Minibinder variants against RelA

The target is the bifunctional (p)ppGpp synthase/hydrolase RelA from Nitrososphaeria.

Target sequence: MYKDNDNKNNFIKTGFPKLLKPFEKSMHEVEKISKAFGLALRIHSNMTRKYQYDKVEPQINHSLRVALIVNEEMNVDDADLVCSALLHDISIKQEISKETKEYIKNELGEKTLNIVSFFNKYSNQEHSNTKNEEQKIERQFSRIKQSDSSVKNIILAERLDELRSLKYSRRKDKITRIKEETQKYFIPLAETTNEKILLKLVIALYELK

Starting binder: GPNTPPGRLSPEEQAHFLHLVAILIEIIQKAMVELAREDAKAKAAGLSPEERERILRKIRKKLLDELAEELAQ

In silico complex, binder last:
């Protein structure tokens, strides 16, 4: 009797080929995205997060979903943004090393390095003295308003995945806070950034009870 | 497996996917070298842009078939 659901339901087996498909006629772009995925996989190997029903999943699933949202749901056909979305969370536990920055620069390009550097969450958390979640997001949004659309697109895709991850969750205080933050900060940002993600965020908010 | 913490990739799964990525990168890099070499040969032979594109399209199709096989595993 084989173990049917754990291995067959691994999101990597369906999500990674799906991410590559739109770029299949550009060998350079497929190479870049594959290198970005490999880097994200190496960094996130022991990391997890919660998803629908509060089920624990590998962190890499989040990275894949954010990249898929950017490319397929927001219709942003840009391999550098796909690479950046795959790598947006690599600094969640520690600052990005010099060696990793050089790898990103040399193999994925300066645009990807610049976008990933904006998402250096370890350094951003070290500069914040704020204990209040509202003040943290206000500080983040002052930086986001100064950023270009590439960064804004990834931030909006990340928030959409967060809303979806909370479906059927028992964490009611988090749901309330995330819905309020989304309506106050992310909906206005989406209105000036991308109409497709705006619609997706509204639907996700409605479906989240 | 049974010793893997819930929600993590098993060491075997992680090794498999990292190996798959390495294979894909190697295939892509070899194909880009082949494409560059064949285009340079066709250009030196005086072939038109249309004739060069036909040669390169065949090589790309072969690569796409190989990538699809590797991704299906």
């Amino acid at each position: 009797m084989y173990k049917d659901n754990d291995n067959k339901n691994n999101f990597i087996k369906t999500g990674f080929p799906k991410l590559l498909k739109p770029f299949e006629k550009s060998m350079h772009e497929v190479e870049k995205i594959s290198k970005a995925f490999g880097l994200a996989l190496r960094i996130h190997s022991n990391m997890t997060r919660k998803y629908q029903y509060d089920k624990v999943e590998p962190q890499i699933n989040h990275s894949l979903r954010v990249a898929l949202i950017v490319n397929e749901e927001m219709n942003v056909d840009d391999a550098d943004l796909v690479c950046s979305a795959l790598l947006h969370d690599i600094s969640i536990k520690q600052e990005i090393s010099k060696e990793t920055k050089e790898y990103i620069k040399n193999e994925l390009g300066e645009k990807t390095l610049n976008i990933v550097s904006f998402f250096n969450k370890y350094s951003n958390q070290e500069h914040s003295n704020t204990k209040n979640e509202e003040q943290k997001i206000e500080r983040q949004f002052s930086r986001i308003k100064q950023s270009d659309s590439s960064v804004k697109n990834i931030i909006l895709a990340e928030r959409l995945d967060e809303l979806r991850s909370l479906k059927y969750s028992r964490r009611k205080d988090k749901i309330t806070r995330i819905k309020e933050e989304t309506q106050k900060y992310f909906i206005p940002l989406a209105e000036t950034t991308n109409e497709k993600i705006l619609l997706k965020l509204v639907i996700a908010l409605y479906e989240l009870k | 497996g049974p010793n893997t913490p819930p929600g993590r990739l098993s060491p075997e799964e992680q090794a498999h996917f990292l190996h798959l990525v390495a294979i894909l990168i190697e295939i892509i890099q070899k194909a880009m070298v082949e494409l560059a070499r064949e285009d340079a040969k066709a250009k030196a032979a005086g072939l038109s842009p249309e004739e060069r594109e036909r040669i390169l399209r065949k090589i790309r199709k072969k690569l796409l078939d190989e990538l699809a096989e590797e991704l299906a595993q």

All structures here are predicted, and every change in binding is computed from them rather than measured.

The first mutant makes the edits L18W/L24M in the starting binder, which serves as the initial template. Both sit in binder helix 1, where L18 rests against target L41 and R42, and L24 against target F16. The mutant comes out far behind in the prediction and cannot be placed reliably on the target. Tryptophan may be too bulky for this site, but either edit could be responsible.

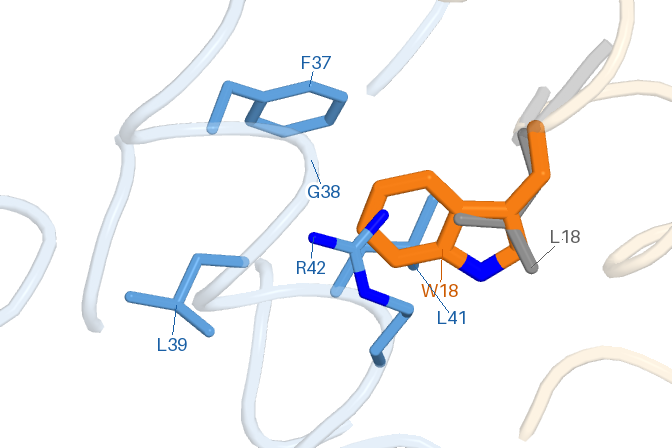
L18W overlaid on the template's pose, with the old side chain gray, the new one orange and target F37, G38, L39, L41 and R42 blue. These views use one predicted model apiece and draw its polar contacts as dashes; the description keeps to bonds found in a majority of the models.

L24A/L71F changes two binder leucines that share target F16, with L71, in helix 2, also touching target P17. The calculation strongly favors the pair, and it becomes the template. F71 keeps both partners, while A24 has no stable contact. Elsewhere, binder R8 now meets target N46 and T48, and binder Q14 meets target L41. An aromatic ring plausibly suits the phenylalanine and proline surface, and alanine may make room, though their contributions are not separated.

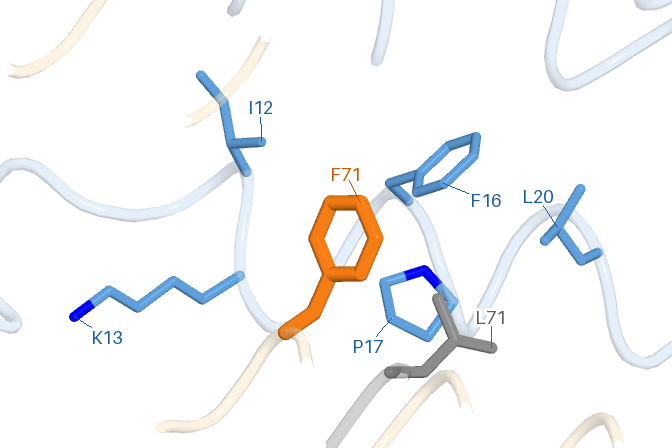
L71F with target I12, K13, F16, P17 and L20.

R8L replaces the binder's loop arginine that lies against target N46 and T48. The prediction is essentially unchanged, so the template stays. Leucine reaches the same residues, which suggests that this contact does not need a positive charge.

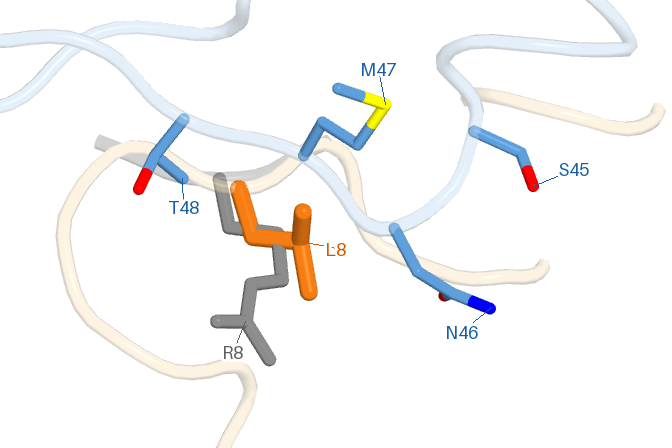
R8L beside target S45, N46, M47 and T48.

R8A/Q29R shortens that same arginine and replaces a helix 1 glutamine that hydrogen-bonds to target E31. This mutant scores about level with the template and is not kept. A8 still touches target N46. R29 forms a salt bridge with target E31 but also sits near target K35, so attraction and repulsion may offset each other.

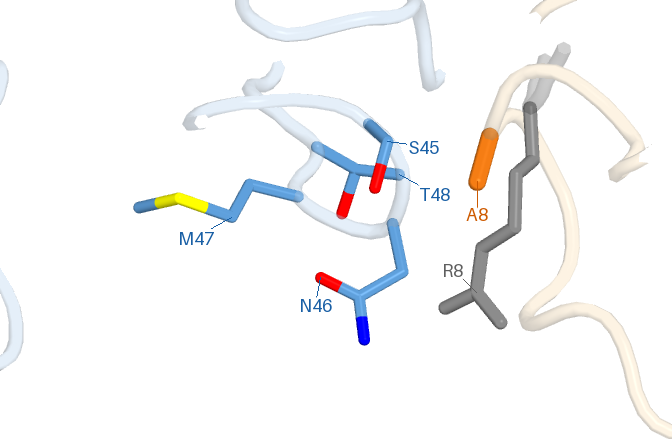
R8A beside the target loop from S45 to T48.

In H19L/I28M, both edits fall in helix 1. Binder H19 has no regular partner on the target, whereas I28 nestles against target M27, V30 and E31. The combination is computed to be unfavorable and is dropped. L19 stays off the interface and M28 retains the isoleucine's neighbors, but binder M32 loses target E31. Flexible methionine may fill this site less well than branched isoleucine, although an effect of H19L cannot be excluded.

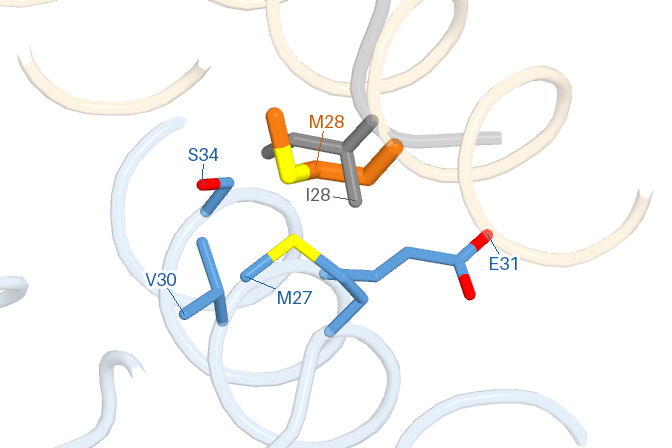
I28M among target M27, V30, E31 and S34.

R60F alters a helix 2 arginine that hydrogen-bonds to the backbone of target E24 and K25 and leans on target K25 and M27. By the score it is far inferior to the template, which stands. No dependable bound arrangement emerges. A likely explanation is that a rigid ring cannot supply the hydrogen bonds that this loop backbone accepts, and may also crowd it.

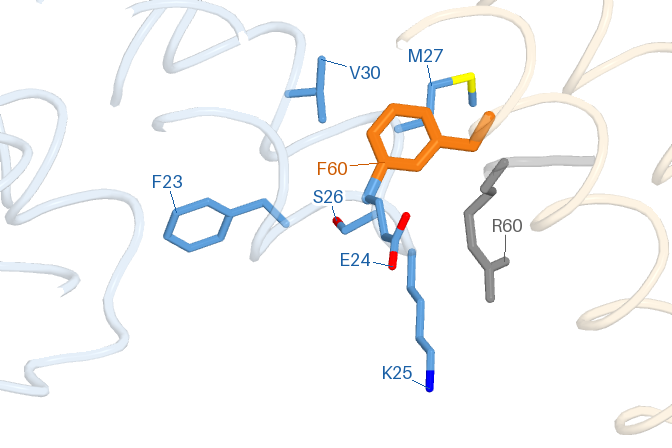
R60F with target F23 through M27, and V30.

G7N/E53I pairs an edit at a loop glycine, which only grazes target T48, V56, E57 and P58, with one at a helix 2 glutamate that has no lasting contact. The calculation heavily disfavors this mutant, and neither edit is retained. N7 touches target V56, but binder R8 loses target N46 and T48, and binder Q14 loses its hydrogen bond to the backbone of target L41. Glycine may permit a loop shape that asparagine disturbs, though E53I could also contribute.

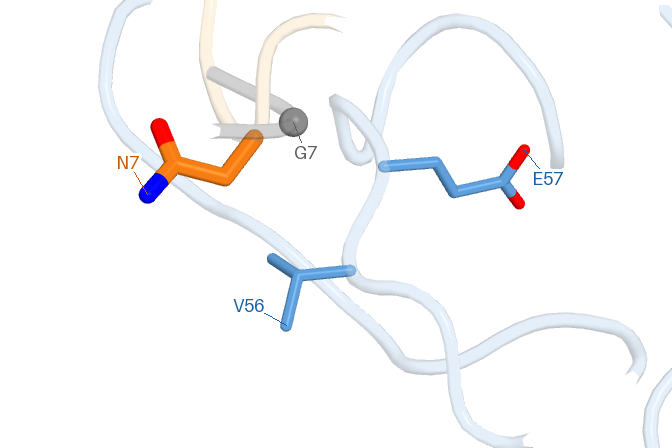
G7N near target V56 and E57.

Q14N/V33K changes helix 1. Binder Q14 hydrogen-bonds to the backbone of target L41 and lies against target L41 and S45, while V33 has no consistent partner. The predicted result is about even, leaving the template in place. N14 keeps only target S45, and K33 gains nothing. The glutamine's hydrogen bond therefore seems dispensable, unless V33K masks its loss.

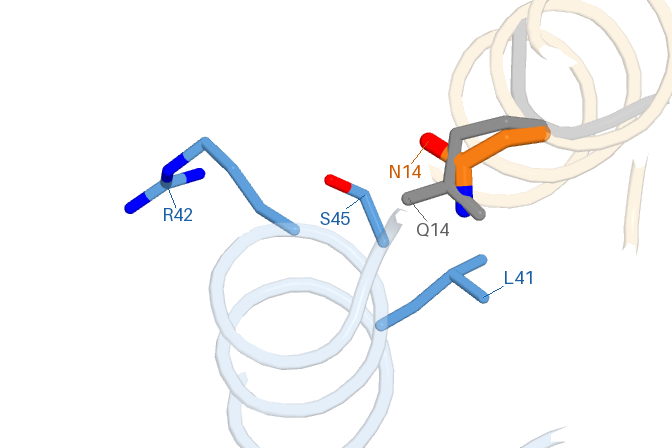
Q14N with target L41, R42 and S45.

E12R reverses the charge of a helix 1 residue with no persistent target contact. The calculation shows no real preference, and the edit is left out. R12 also finds no partner. A few contacts shift elsewhere, with binder F17 reaching target N9, but charge at position 12 appears to matter little.

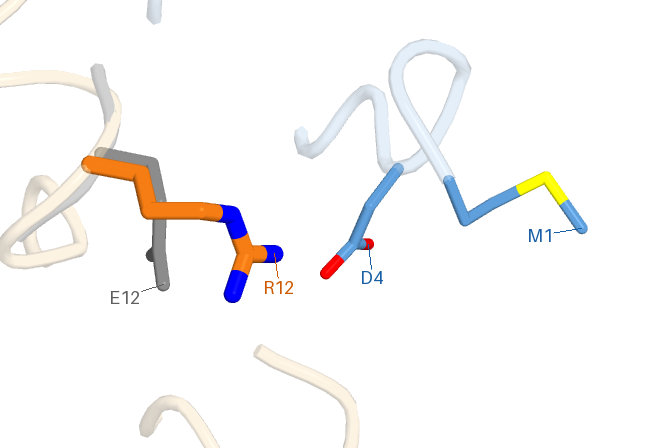
E12R with target M1 and D4.

R8A/K61R removes the loop arginine resting on target N46 and T48 and replaces a helix 2 lysine that sits near the similarly charged target K21. This mutant comes out ahead in the prediction and is the new template. A8 only brushes the target, while R61 forms a salt bridge with target E24. Since R8A brings no gain alongside Q29R, the salt bridge is a plausible explanation, but K61R is not tested alone.

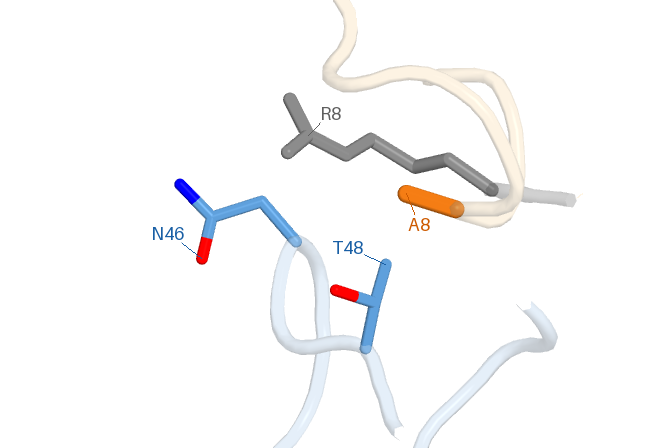
R8A next to target N46 and T48.

L63A trims a helix 2 leucine that touches target M27. The edit is computed to be favorable and joins the template. A63 has no sustained contact, but binder E13 gains a salt bridge with target K8, binder Q14 a hydrogen bond to the backbone of target R42, and binder L18 a contact with target G38. These gains are all on helix 1, so the smaller side chain may let the whole binder settle differently.

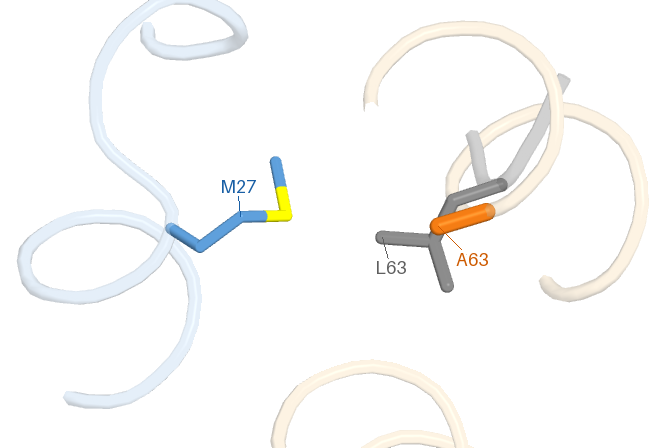
L63A beside target M27.

R60Q edits the binder arginine that, in this template, lies along target K25 and M27. It roughly ties with the template by the score and is not adopted. Q60 touches target E24, K25 and M27 and hydrogen-bonds to the K25 backbone, while binder R61 loses its salt bridge. Taken with R60F, this suggests that the position needs a flexible, polar side chain more than a charge.

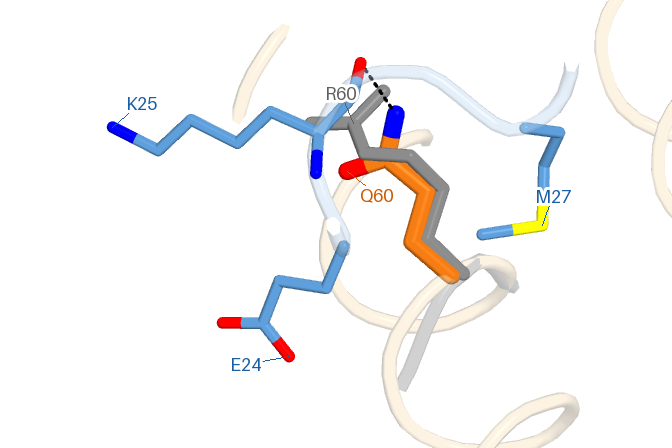
R60Q with target E24, K25 and M27.

A8E/F17L changes the loop alanine touching target N46 and a helix 1 phenylalanine lying across target N9, I12 and K13. The prediction hardly moves, and the template is retained. Binder E8 touches target T48 and makes a backbone hydrogen bond to target K8. L17 keeps target I12 and K13 and trades N9 for L41, so a smaller hydrophobic residue appears adequate, at least in this pairing.

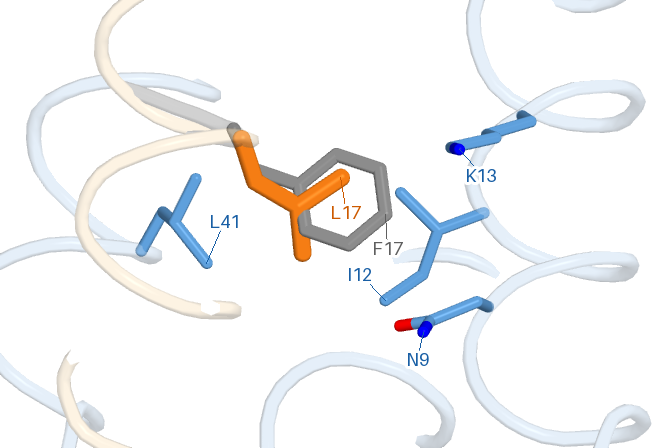
F17L among target N9, I12, K13 and L41.

Q14N, now on its own, shortens the binder glutamine that touches target S45 and hydrogen-bonds to the backbone of target R42. The edit is computed to be about neutral and is not carried forward. N14 keeps target S45 and bonds to the backbone of target L41 instead. Either amide seems to be accommodated.

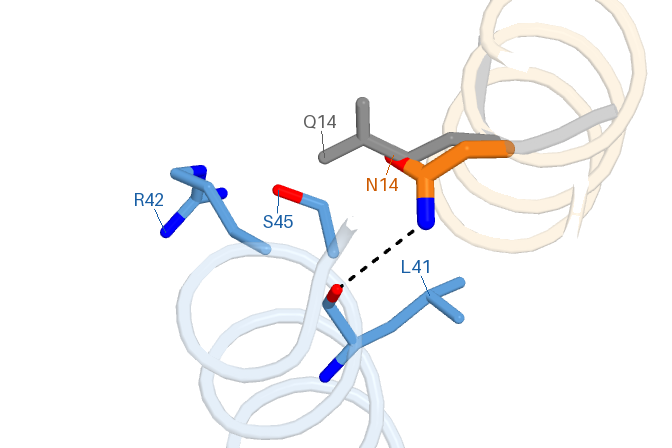
Q14N alongside target L41, R42 and S45.

L67F/F71Q edits neighboring turns of helix 2. Binder L67 covers target F16, P17 and L20, and binder F71 covers target K13, F16 and P17. The mutant falls far behind the template in the prediction. F67 keeps the leucine's partners, but Q71 only skims the surface. Losing hydrophobic cover at position 71 is a likely cause, although crowding by F67 may also play a part.

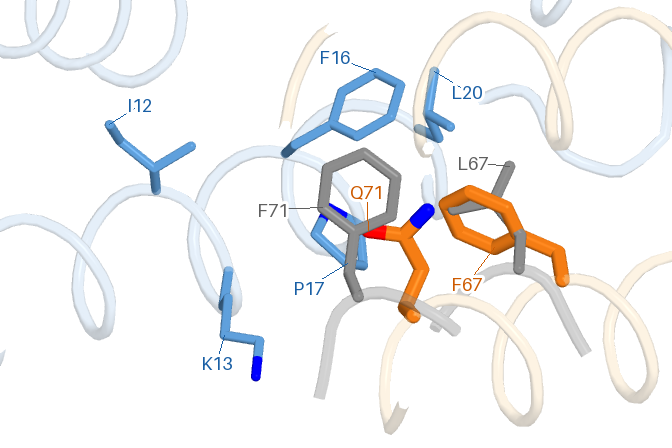
L67F/F71Q with target I12, K13, F16, P17 and L20.

The best design of the series carries R8A/L24A/K61R/L63A/F71 in place of the starting residues, the last of these through L71F. It is far superior to the start by the score, and its interface is predicted with confidence.

Final binder: GPNTPPGALSPEEQAHFLHLVAIAIEIIQKAMVELAREDAKAKAAGLSPEERERILRKIRRKALDELAEEFAQ

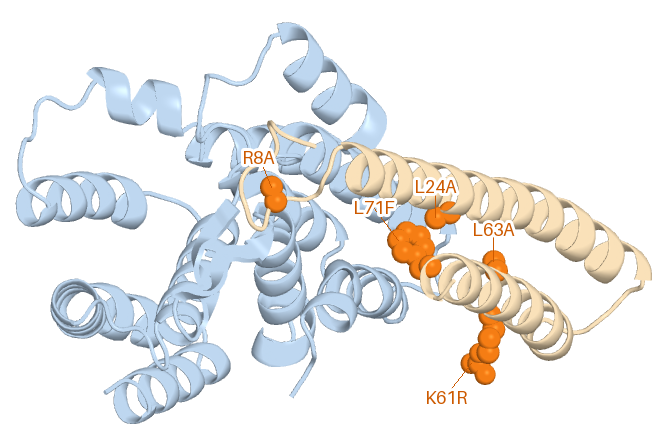
The final complex, with the target pale blue, the binder pale orange and side chains that differ from the start as orange spheres.

The predictions favor a binder that covers this target with hydrophobic side chains from both helices. On helix 2, L67 and an aromatic F71 cover the patch around target F16 and P17. On helix 1, F17, L18, V21 and I25 follow the target's helices, while I28, M32 and L35 join L64 of helix 2 around target M27. More bulk is not always preferred: alanine is favored over leucine at binder position 63, and at position 24 when paired with L71F.

Near target E24 and K25, the calculation favors arginine or glutamine at binder position 60, and the best design has a salt-bridging arginine at 61. Binder positions 8, 12 and 14 tolerate the substitutions tried. The clearest edit to avoid is R60F. The pairs L18W/L24M, G7N/E53I, L67F/F71Q and, less severely, H19L/I28M are also disfavored, so the cautious choice is to keep the binder's glycine at 7, leucine at 18 and 67, isoleucine at 28 and phenylalanine at 71.